The nanobody covered a mostly hydrophobic surface on its target, a LysR substrate-binding domain-containing protein from Streptomyces. On one side, a helical segment displayed two neighbouring tryptophans. Beside it, strands and a connecting loop offered aliphatic side chains, and arginines lay around the rim.

The target sequence was: MAHMLAEDDQVVIRLAWWERAAARRGDVRVPLAAVRRVTVEPDWWRALRGIQESGICVPGALCLGTRRHQAGKDFAAIRPGRPVVCIELWSSTPFRLLAVSARDDVEAEAAAGLFRRVAPRIDASTPWRQPLPVPDESE

The starting nanobody sequence was: EVQLVESGGGLVQPGGSLTLSCAASGFTISDSLMAWYRQAPGKKRELVAYIEPGGFAGYMKSVKGRFTISRDNAKNSVYLQMNSLRAEDTAVYYCAAMIFDRSRFYWGQGTLVTVSS

In silico complex, binder last:
């Protein structure tokens, strides 16, 4: 199962062997310095933005790969019914958002807490109600 | 050629049980995401259950605890054990496969399950 970790000053999304095959790419790596904001999204559909550009989407089960929208591209590894760890990135990276489902709330909060602690350029201004720019097309 | 052949559908009373089978050929199920979908008259086809290559299984809310998806890699087959059947489970059930190296969804012909009230 795809999961996020901090390694060598990078955010790494490590893909299982079959996820690499399905997404047609290896692990996703971005600098920790590119991390702008980290949130846990309990409503998984809010983390699915735009339309699928590459990878697979199995309706009701899994969306895995790159998604394109007006503001750029996201990487998604989202399983319906689970909390999603969302990492918003500064504009110098190929992705606007990294969105990966955690197993449960405990894992999601632990991952989010880790990235908030180790990312050197977290944007301290937190929007009250909306951590993500939201296109509603993923419903 | 990829083929998915469902069997095991039929008429069953409420509260009864039924096992659906899906025999796959032309690909290896251990390298695929396998799923069961269903379509009731006048409704959209909906996911019932799926199983990943690593063994993780997921279920729609209304069947969780009553249905179990499983696979037998040696027989290249996927199963759906359906217990405590209800009238609303009446539908055509479809075996489906996402074959990763082809990036394509393949469907079986479907098998009818009727739960008479």
């Amino acid at each position: 199962m795809a999961h996020m970790l901090a390694e060598d000053d990078q955010v790494v999304i490590r893909l299982a062997w079959w996820e690499r095959a399905a997404a047609r790419r290896g692990d996703v790596r971005v600098p920790l310095a590119a991390v702008r904001r980290v949130t846990v999204e309990p409503d998984w559909w809010r983390a699915l933005r735009g339309i699928q550009e590459s990878g697979i989407c199995v309706p009701g089960a899994l969306c895995l790969g790159t998604r394109r929208h007006q503001a750029g591209k996201d990487f998604a590894a989202i399983r319906p019914g689970r909390p999603v760890v969302c990492i918003e990135l500064w504009s110098s990276t190929p992705f606007r958002l990294l969105a990966v489902s955690a197993r449960d709330d405990v894992e999601a909060e632990a991952a989010a807490g880790l990235f908030r602690r180790v990312a050197p350029r977290i944007d301290a201004s937190t929007p009250w109600r909306q951590p993500l720019p939201v296109p509603d097309e993923s419903e | 050629e990829v083929q998915l052949v469902e069997s095991g559908g039929g008429l069953v009373q409420p509260g009864g049980s039924l096992t659906l089978s899906c025999a796959a050929s032309g690909f290896t199920i251990s390298d695929s995401l396998m799923a069961w979908y269903r379509q009731a008259p006048g409704k959209k086809r909906e996911l019932v259950a799926y199983i990943e290559p690593g063994g993780f299984a997921g279920y729609m809310k209304s069947v969780k605890g009553r249905f179990t998806i499983s696979r037998d890699n040696a027989k290249n087959s996927v199963y759906l054990q359906m217990n405590s059947l209800r009238a609303e489970d009446t539908a055509v059930y479809y075996c489906a496969a996402m074959i990763f190296d082809r990036s394509r969804f393949y469907w079986g012909q479907g098998t009818l399950v009727t739960v008479s009230s």

Residues are numbered sequentially along each chain, not by an antibody numbering scheme. All structures and effects on binding were computed predictions, presumably reasonable guesses but not measurements.

In the starting model, the binder's CDR2 met the tryptophans: P53 rested against target W17 and W18, while E52 touched W18 and formed a salt bridge with target R79. In CDR3, F100 reached target W18, A22 and I56, while M98 and F105 joined L33 of CDR1 around target V58. Binder Y37, L47 and Y50 lined the target stretch from P59 to A61. Each candidate was made from, and compared with, the best design so far, called the parent sequence.

The first candidate carried G54D in CDR2. Of the two, the parent sequence and the G54D variant, the better predicted binder was the variant. Glycine had only grazed target W18, whereas aspartate lay against it and formed a hydrogen bond with it. Elsewhere, the backbone of binder D101 gained a hydrogen bond to target R24. A tryptophan offers a polar NH as well as a broad ring, which may explain why a short hydrogen bond acceptor suited this spot. G54D was carried forward.

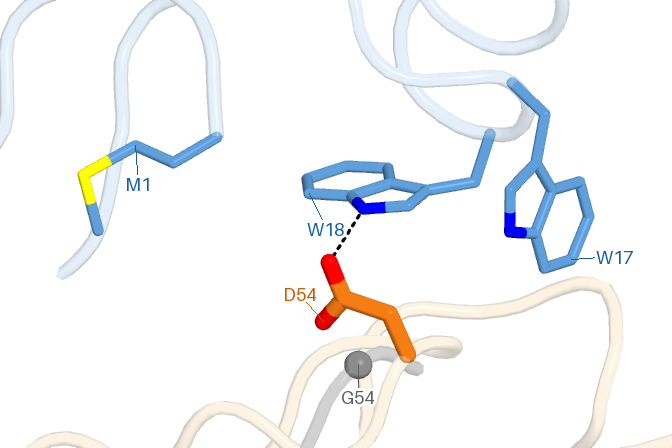
G54D beside target M1, W17 and W18, with the old side chain in gray, the new one in orange and target residues in blue. In every panel, a dashed line is a polar contact in that particular model; only those that persist from model to model count as bonds in the text.

The binder with D54W, at the same position, was predicted to underperform the parent sequence by a wide margin. Aspartate had supplied both packing and a hydrogen bond at target W18, but the variant could not be placed reliably on the target, so its contacts were unknown. Tryptophan cannot accept a hydrogen bond as aspartate does, and it was probably too bulky as well. D54 stayed.

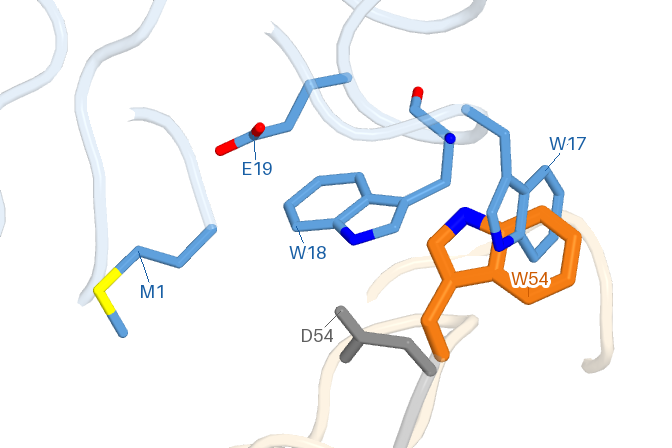
D54W, with the variant laid onto the parent's pose, near target M1, W17, W18 and E19.

After F100W in CDR3, modelled binding of the target deteriorated sharply. The phenylalanine had spanned target W18 and A22 in the helical segment and I56 in a strand, while its backbone formed a hydrogen bond to target R24. No trustworthy complex emerged with tryptophan. Although both residues are aromatic, a space bordered by three side chains may have had no room for a second ring. The mutation was dropped.

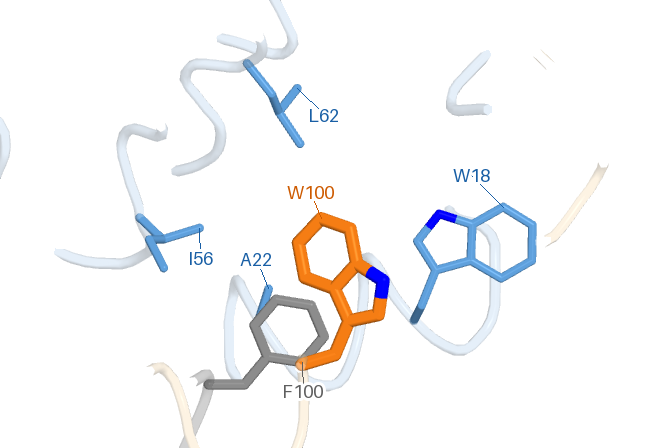
F100W among target W18, A22, I56 and L62.

The next candidate combined Y50Q in CDR2 with F105V in CDR3, and the prediction placed it far below the parent sequence. Binder Y50 had covered target A61, and binder F105 had leaned on target V58. With both rings gone, the binding mode became uncertain. Glutamine is more polar and valine has a shorter reach, so lost hydrophobic contact was a plausible cause, though the two effects could not be separated. Neither mutation was kept.

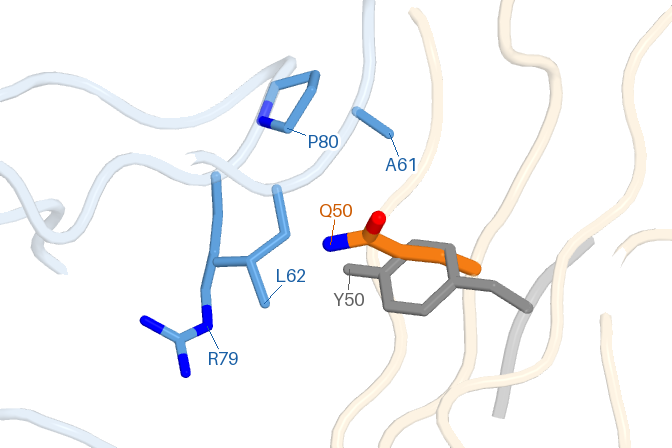
Y50Q near target A61, L62, R79 and P80.

Between the parent sequence and a variant with E52M in CDR2, the parent was expected to be much the better binder. Glutamate had done two jobs, lying against target W18 and pairing with the positive charge of target R79. Methionine is similarly long and flexible but uncharged, and the variant had no dependable position on the target. Loss of the salt bridge probably contributed, and E52 was retained.

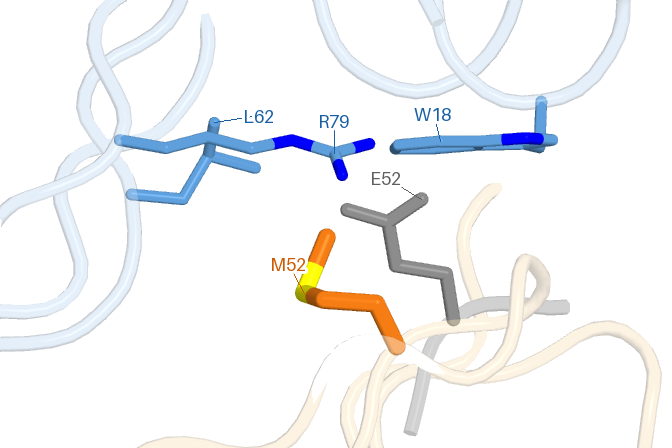
E52M beside target W18, L62 and R79.

The binder with S103A in CDR3 roughly matched the parent sequence in predicted binding. Serine had made only glancing contact with target R24 and G55, and alanine merely brushed G55. The hydroxyl apparently contributed little, and neither small side chain reached far enough to pack. The parent sequence was unchanged.

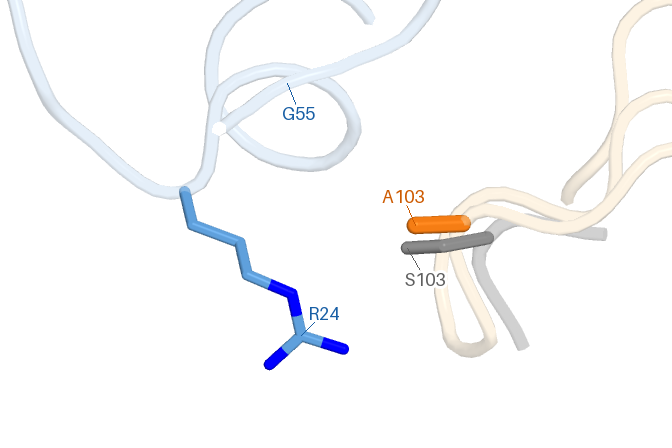
S103A near target R24 and G55.

After two CDR1 mutations, S30R and L33P, computed binding deteriorated greatly. Binder S30 had scarcely reached target W17, while binder L33 had sat against target V58. The variant yielded no reliable pose. Proline removes leucine's reach and constrains the backbone, and arginine adds bulk and positive charge near a site already rimmed with arginines. Either could have been responsible, and both were discarded.

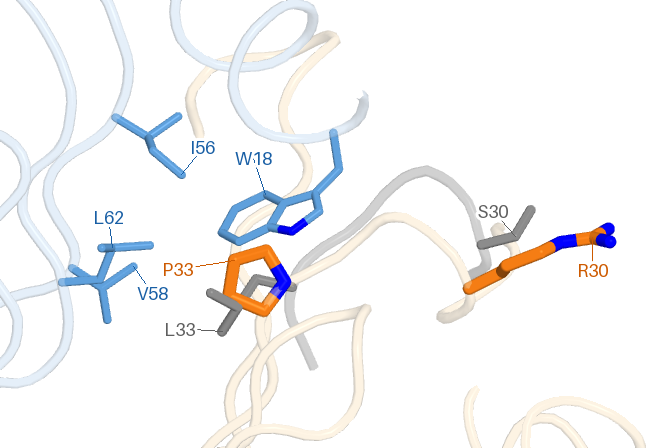
L33P and S30R, shown with target W18, I56, V58 and L62.

For S32N in CDR1 together with S103L in CDR3, the prediction placed the candidate above the parent sequence. Binder position 32 had no consistent contact with the target before or after. Leucine at 103, however, settled against target A22 and R24, where serine had only skimmed the surface. The hydrocarbon stem of an arginine can be a good partner for an aliphatic side chain, and leucine has the reach that alanine lacked. This made S103L the likelier contributor, although it was not tested alone. The gain came even though binder D54 lost its hydrogen bond and packing with target W18. Both mutations entered the parent sequence.

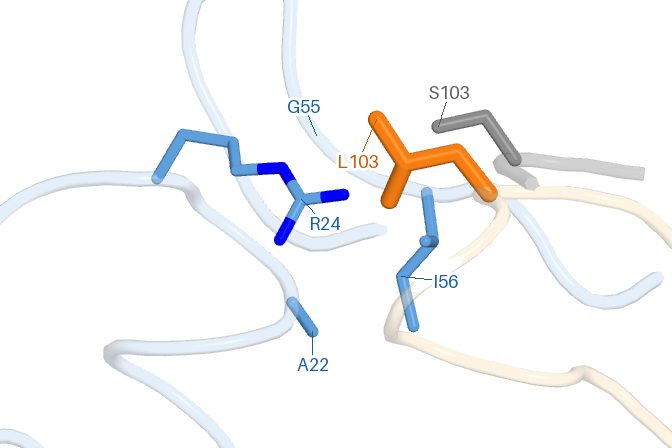
S103L beside target A22, R24, G55 and I56.

Of the new parent sequence and a variant carrying P53I and F56Y in CDR2, the better modelled binder was the parent, by far. Binder P53 had fitted against target W17 and W18, and binder F56 against target R82. The variant's placement was too uncertain to show what replaced these contacts. Isoleucine may have crowded the tryptophans, or the added hydroxyl of tyrosine may have been poorly accommodated. The pair was set aside.

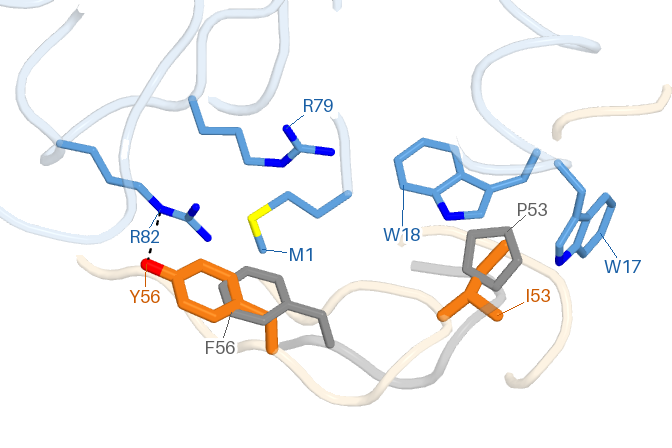
F56Y and P53I, shown with target M1, W17, W18, R79 and R82.

The binder with Y50N and P53S was predicted to fall well short of the parent sequence. The original residues had covered nonpolar surface, Y50 at target A61 and P53 at target W17 and W18, and no convincing complex was obtained after their replacement. Small polar side chains presumably made poor partners for these patches, though the share of each mutation was unknown. Neither was carried forward.

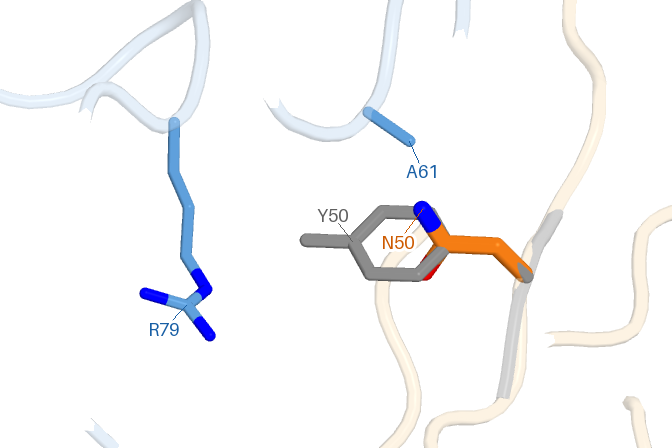
Y50N, with the variant laid onto the parent's pose, near target A61 and R79.

After Y50A and F105V, expected binding deteriorated steeply. Here the model showed what had changed. Alanine hardly reached target A61, and valine made no lasting contact where phenylalanine had met target V58. The rest of the interface shifted too: binder L33 moved from target V58 to L62, binder E52 stopped packing against target W18, and binder P53 left target W17, although binder D54 regained contact with W18. Shortening both side chains at once seemed to unsettle the way the nanobody sat. The parent sequence stood.

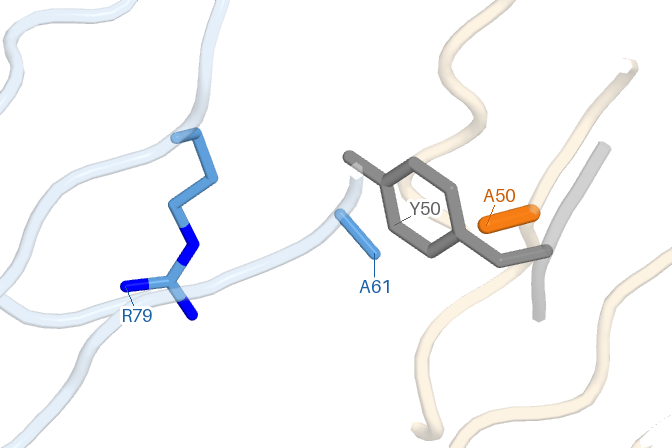
Y50A near target A61 and R79.

Modelling of M98V with L103W, both in CDR3, placed the candidate below the parent sequence. Valine kept methionine's contacts with target I56 and V58. Tryptophan lay against target R24 and G55 and exchanged leucine's packing at target A22 for a hydrogen bond to its backbone. Binder F105 gained contact with target P59, but binder L33 lost target V58 and binder F100 lost target I56. These losses in the hydrophobic centre may have outweighed the gains at the edge. Both mutations were left behind.

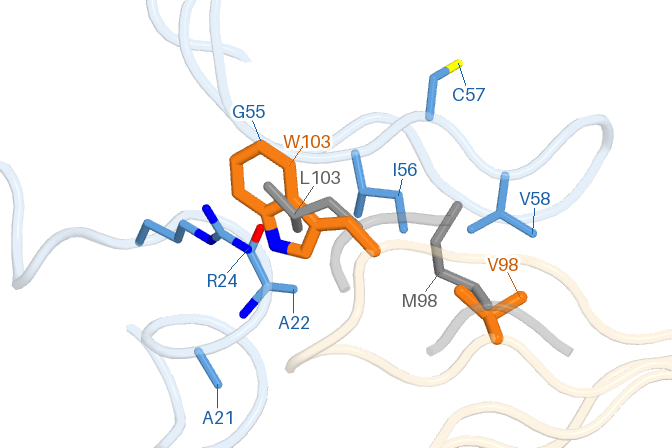
L103W and M98V, shown with target A22, R24, G55, I56 and V58.

When the parent sequence was compared with a variant bearing I29V in CDR1 and F56M in CDR2, the variant was the better predicted binder. Neither residue at binder position 29 made steady contact with the target. At binder position 56, phenylalanine had rested on target R82, whereas methionine lay against target M1. Nearby, binder E52 traded its packing against target W18 for a hydrogen bond, and binder D54 packed against that tryptophan again. The flexible methionine may have let CDR2 settle more favorably, but an indirect effect of I29V could not be excluded. Both mutations were carried forward.

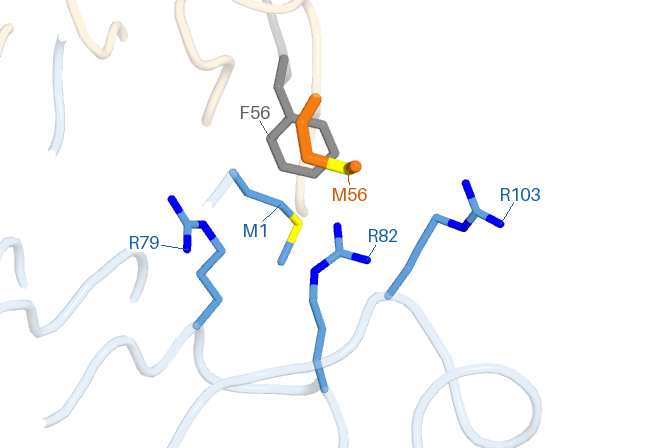
F56M among target M1, R79, R82 and R103.

The binder with E52Y was predicted to underperform this parent sequence severely. Glutamate now held a hydrogen bond to target W18 as well as the salt bridge to target R79, despite lying near the like charge of target E19. With tyrosine, no pose could be assigned with confidence. Any relief from repulsion was probably outweighed by losing the charge pair and having to fit a rigid ring. E52 remained.

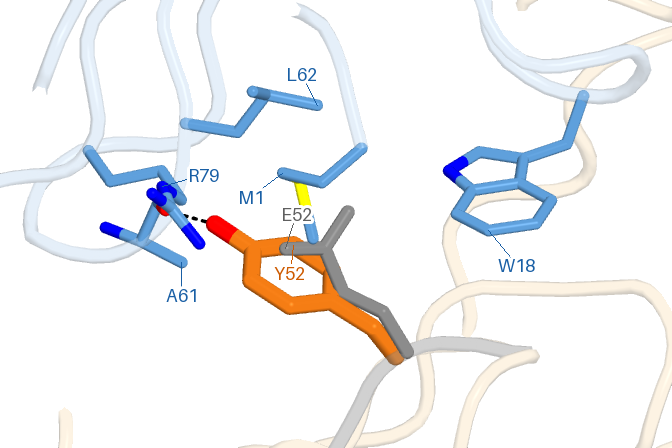
E52Y, shown with target M1, W18, A61, L62 and R79.

After E52L, computed binding also deteriorated, though less drastically. Leucine packed against target W18 but could make neither of glutamate's polar interactions. Binder D54 took over the salt bridge to target R79, giving up its hydrogen bond to the backbone of target M1. Binder F100 gained contact with target A21 and the backbone of binder D101 bonded to target R24, while framework residue Y37 lost both its hydrogen bond and its packing at target P59. The substitute salt bridge may have softened the loss, but the parent sequence kept its glutamate.

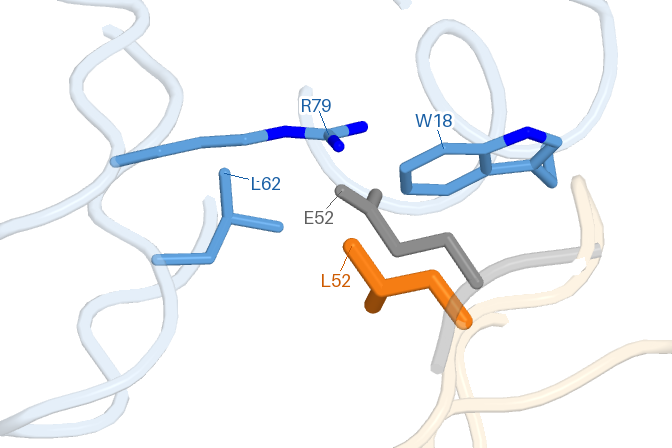
E52L beside target W18, L62 and R79.

For Y50V with P53V, the prediction placed the candidate about level with the parent sequence. Binder V50 still covered target A61, and binder V53 still met target W17 and W18, although binder D31 lost its contact with W17. Compact hydrophobic side chains thus seemed sufficient at both positions, with neither the aromatic ring nor the proline essential. The mutations offered no clear advantage and were not adopted.

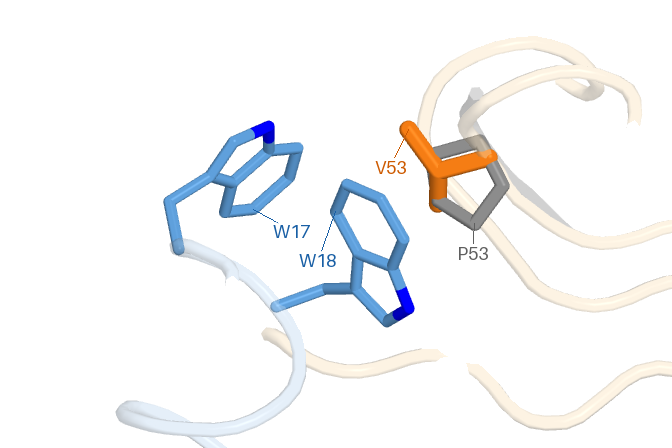
P53V beside target W17 and W18.

The best design overall carried I29V, S32N, G54D, F56M and S103L. It ranked far above the start in predicted binding, and its interface was modelled with confidence.

Its sequence was: EVQLVESGGGLVQPGGSLTLSCAASGFTVSDNLMAWYRQAPGKKRELVAYIEPDGMAGYMKSVKGRFTISRDNAKNSVYLQMNSLRAEDTAVYYCAAMIFDRLRFYWGQGTLVTVSS

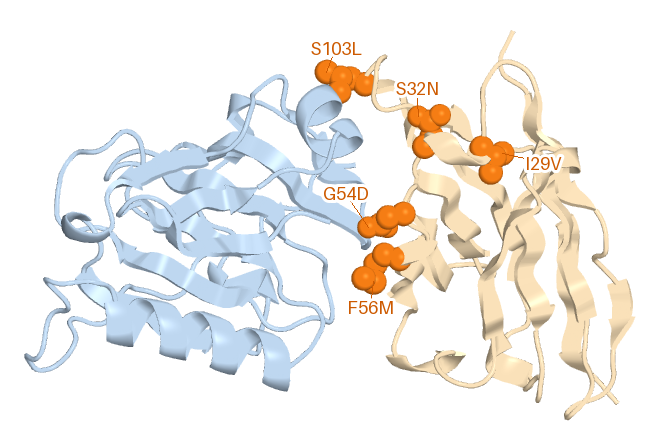
The whole final complex, with the target in pale blue, the binder in pale orange and the side chains that differ from the start as orange spheres.

Taken together, the predictions favored a binder with a closely fitted hydrophobic centre. Binder L33, M98 and F105 gathered around target V58, and a phenylalanine at binder position 100 bridged target W18, A22 and I56. Binder Y37 and L47 held the target stretch from P59 to A61, helped by tyrosine or valine at position 50. At the target's tryptophans, the predictions favored a compact nonpolar residue at binder position 53, proline or valine, between two acids: E52 bonded to target W18 and R79, and D54 touched W18 and bonded to the backbone of target M1. At the edges, they favored leucine at binder position 103 against target A22 and R24, and methionine at binder position 56 against target M1, although each arrived with a second mutation.

The predictions argued against tryptophan at binder position 54 or 100, and against every uncharged replacement tried for E52. On the less direct evidence of paired mutations, they also argued against small polar residues at positions 50 and 53, proline at 33, and trimming the side chains at 50 and 105 together.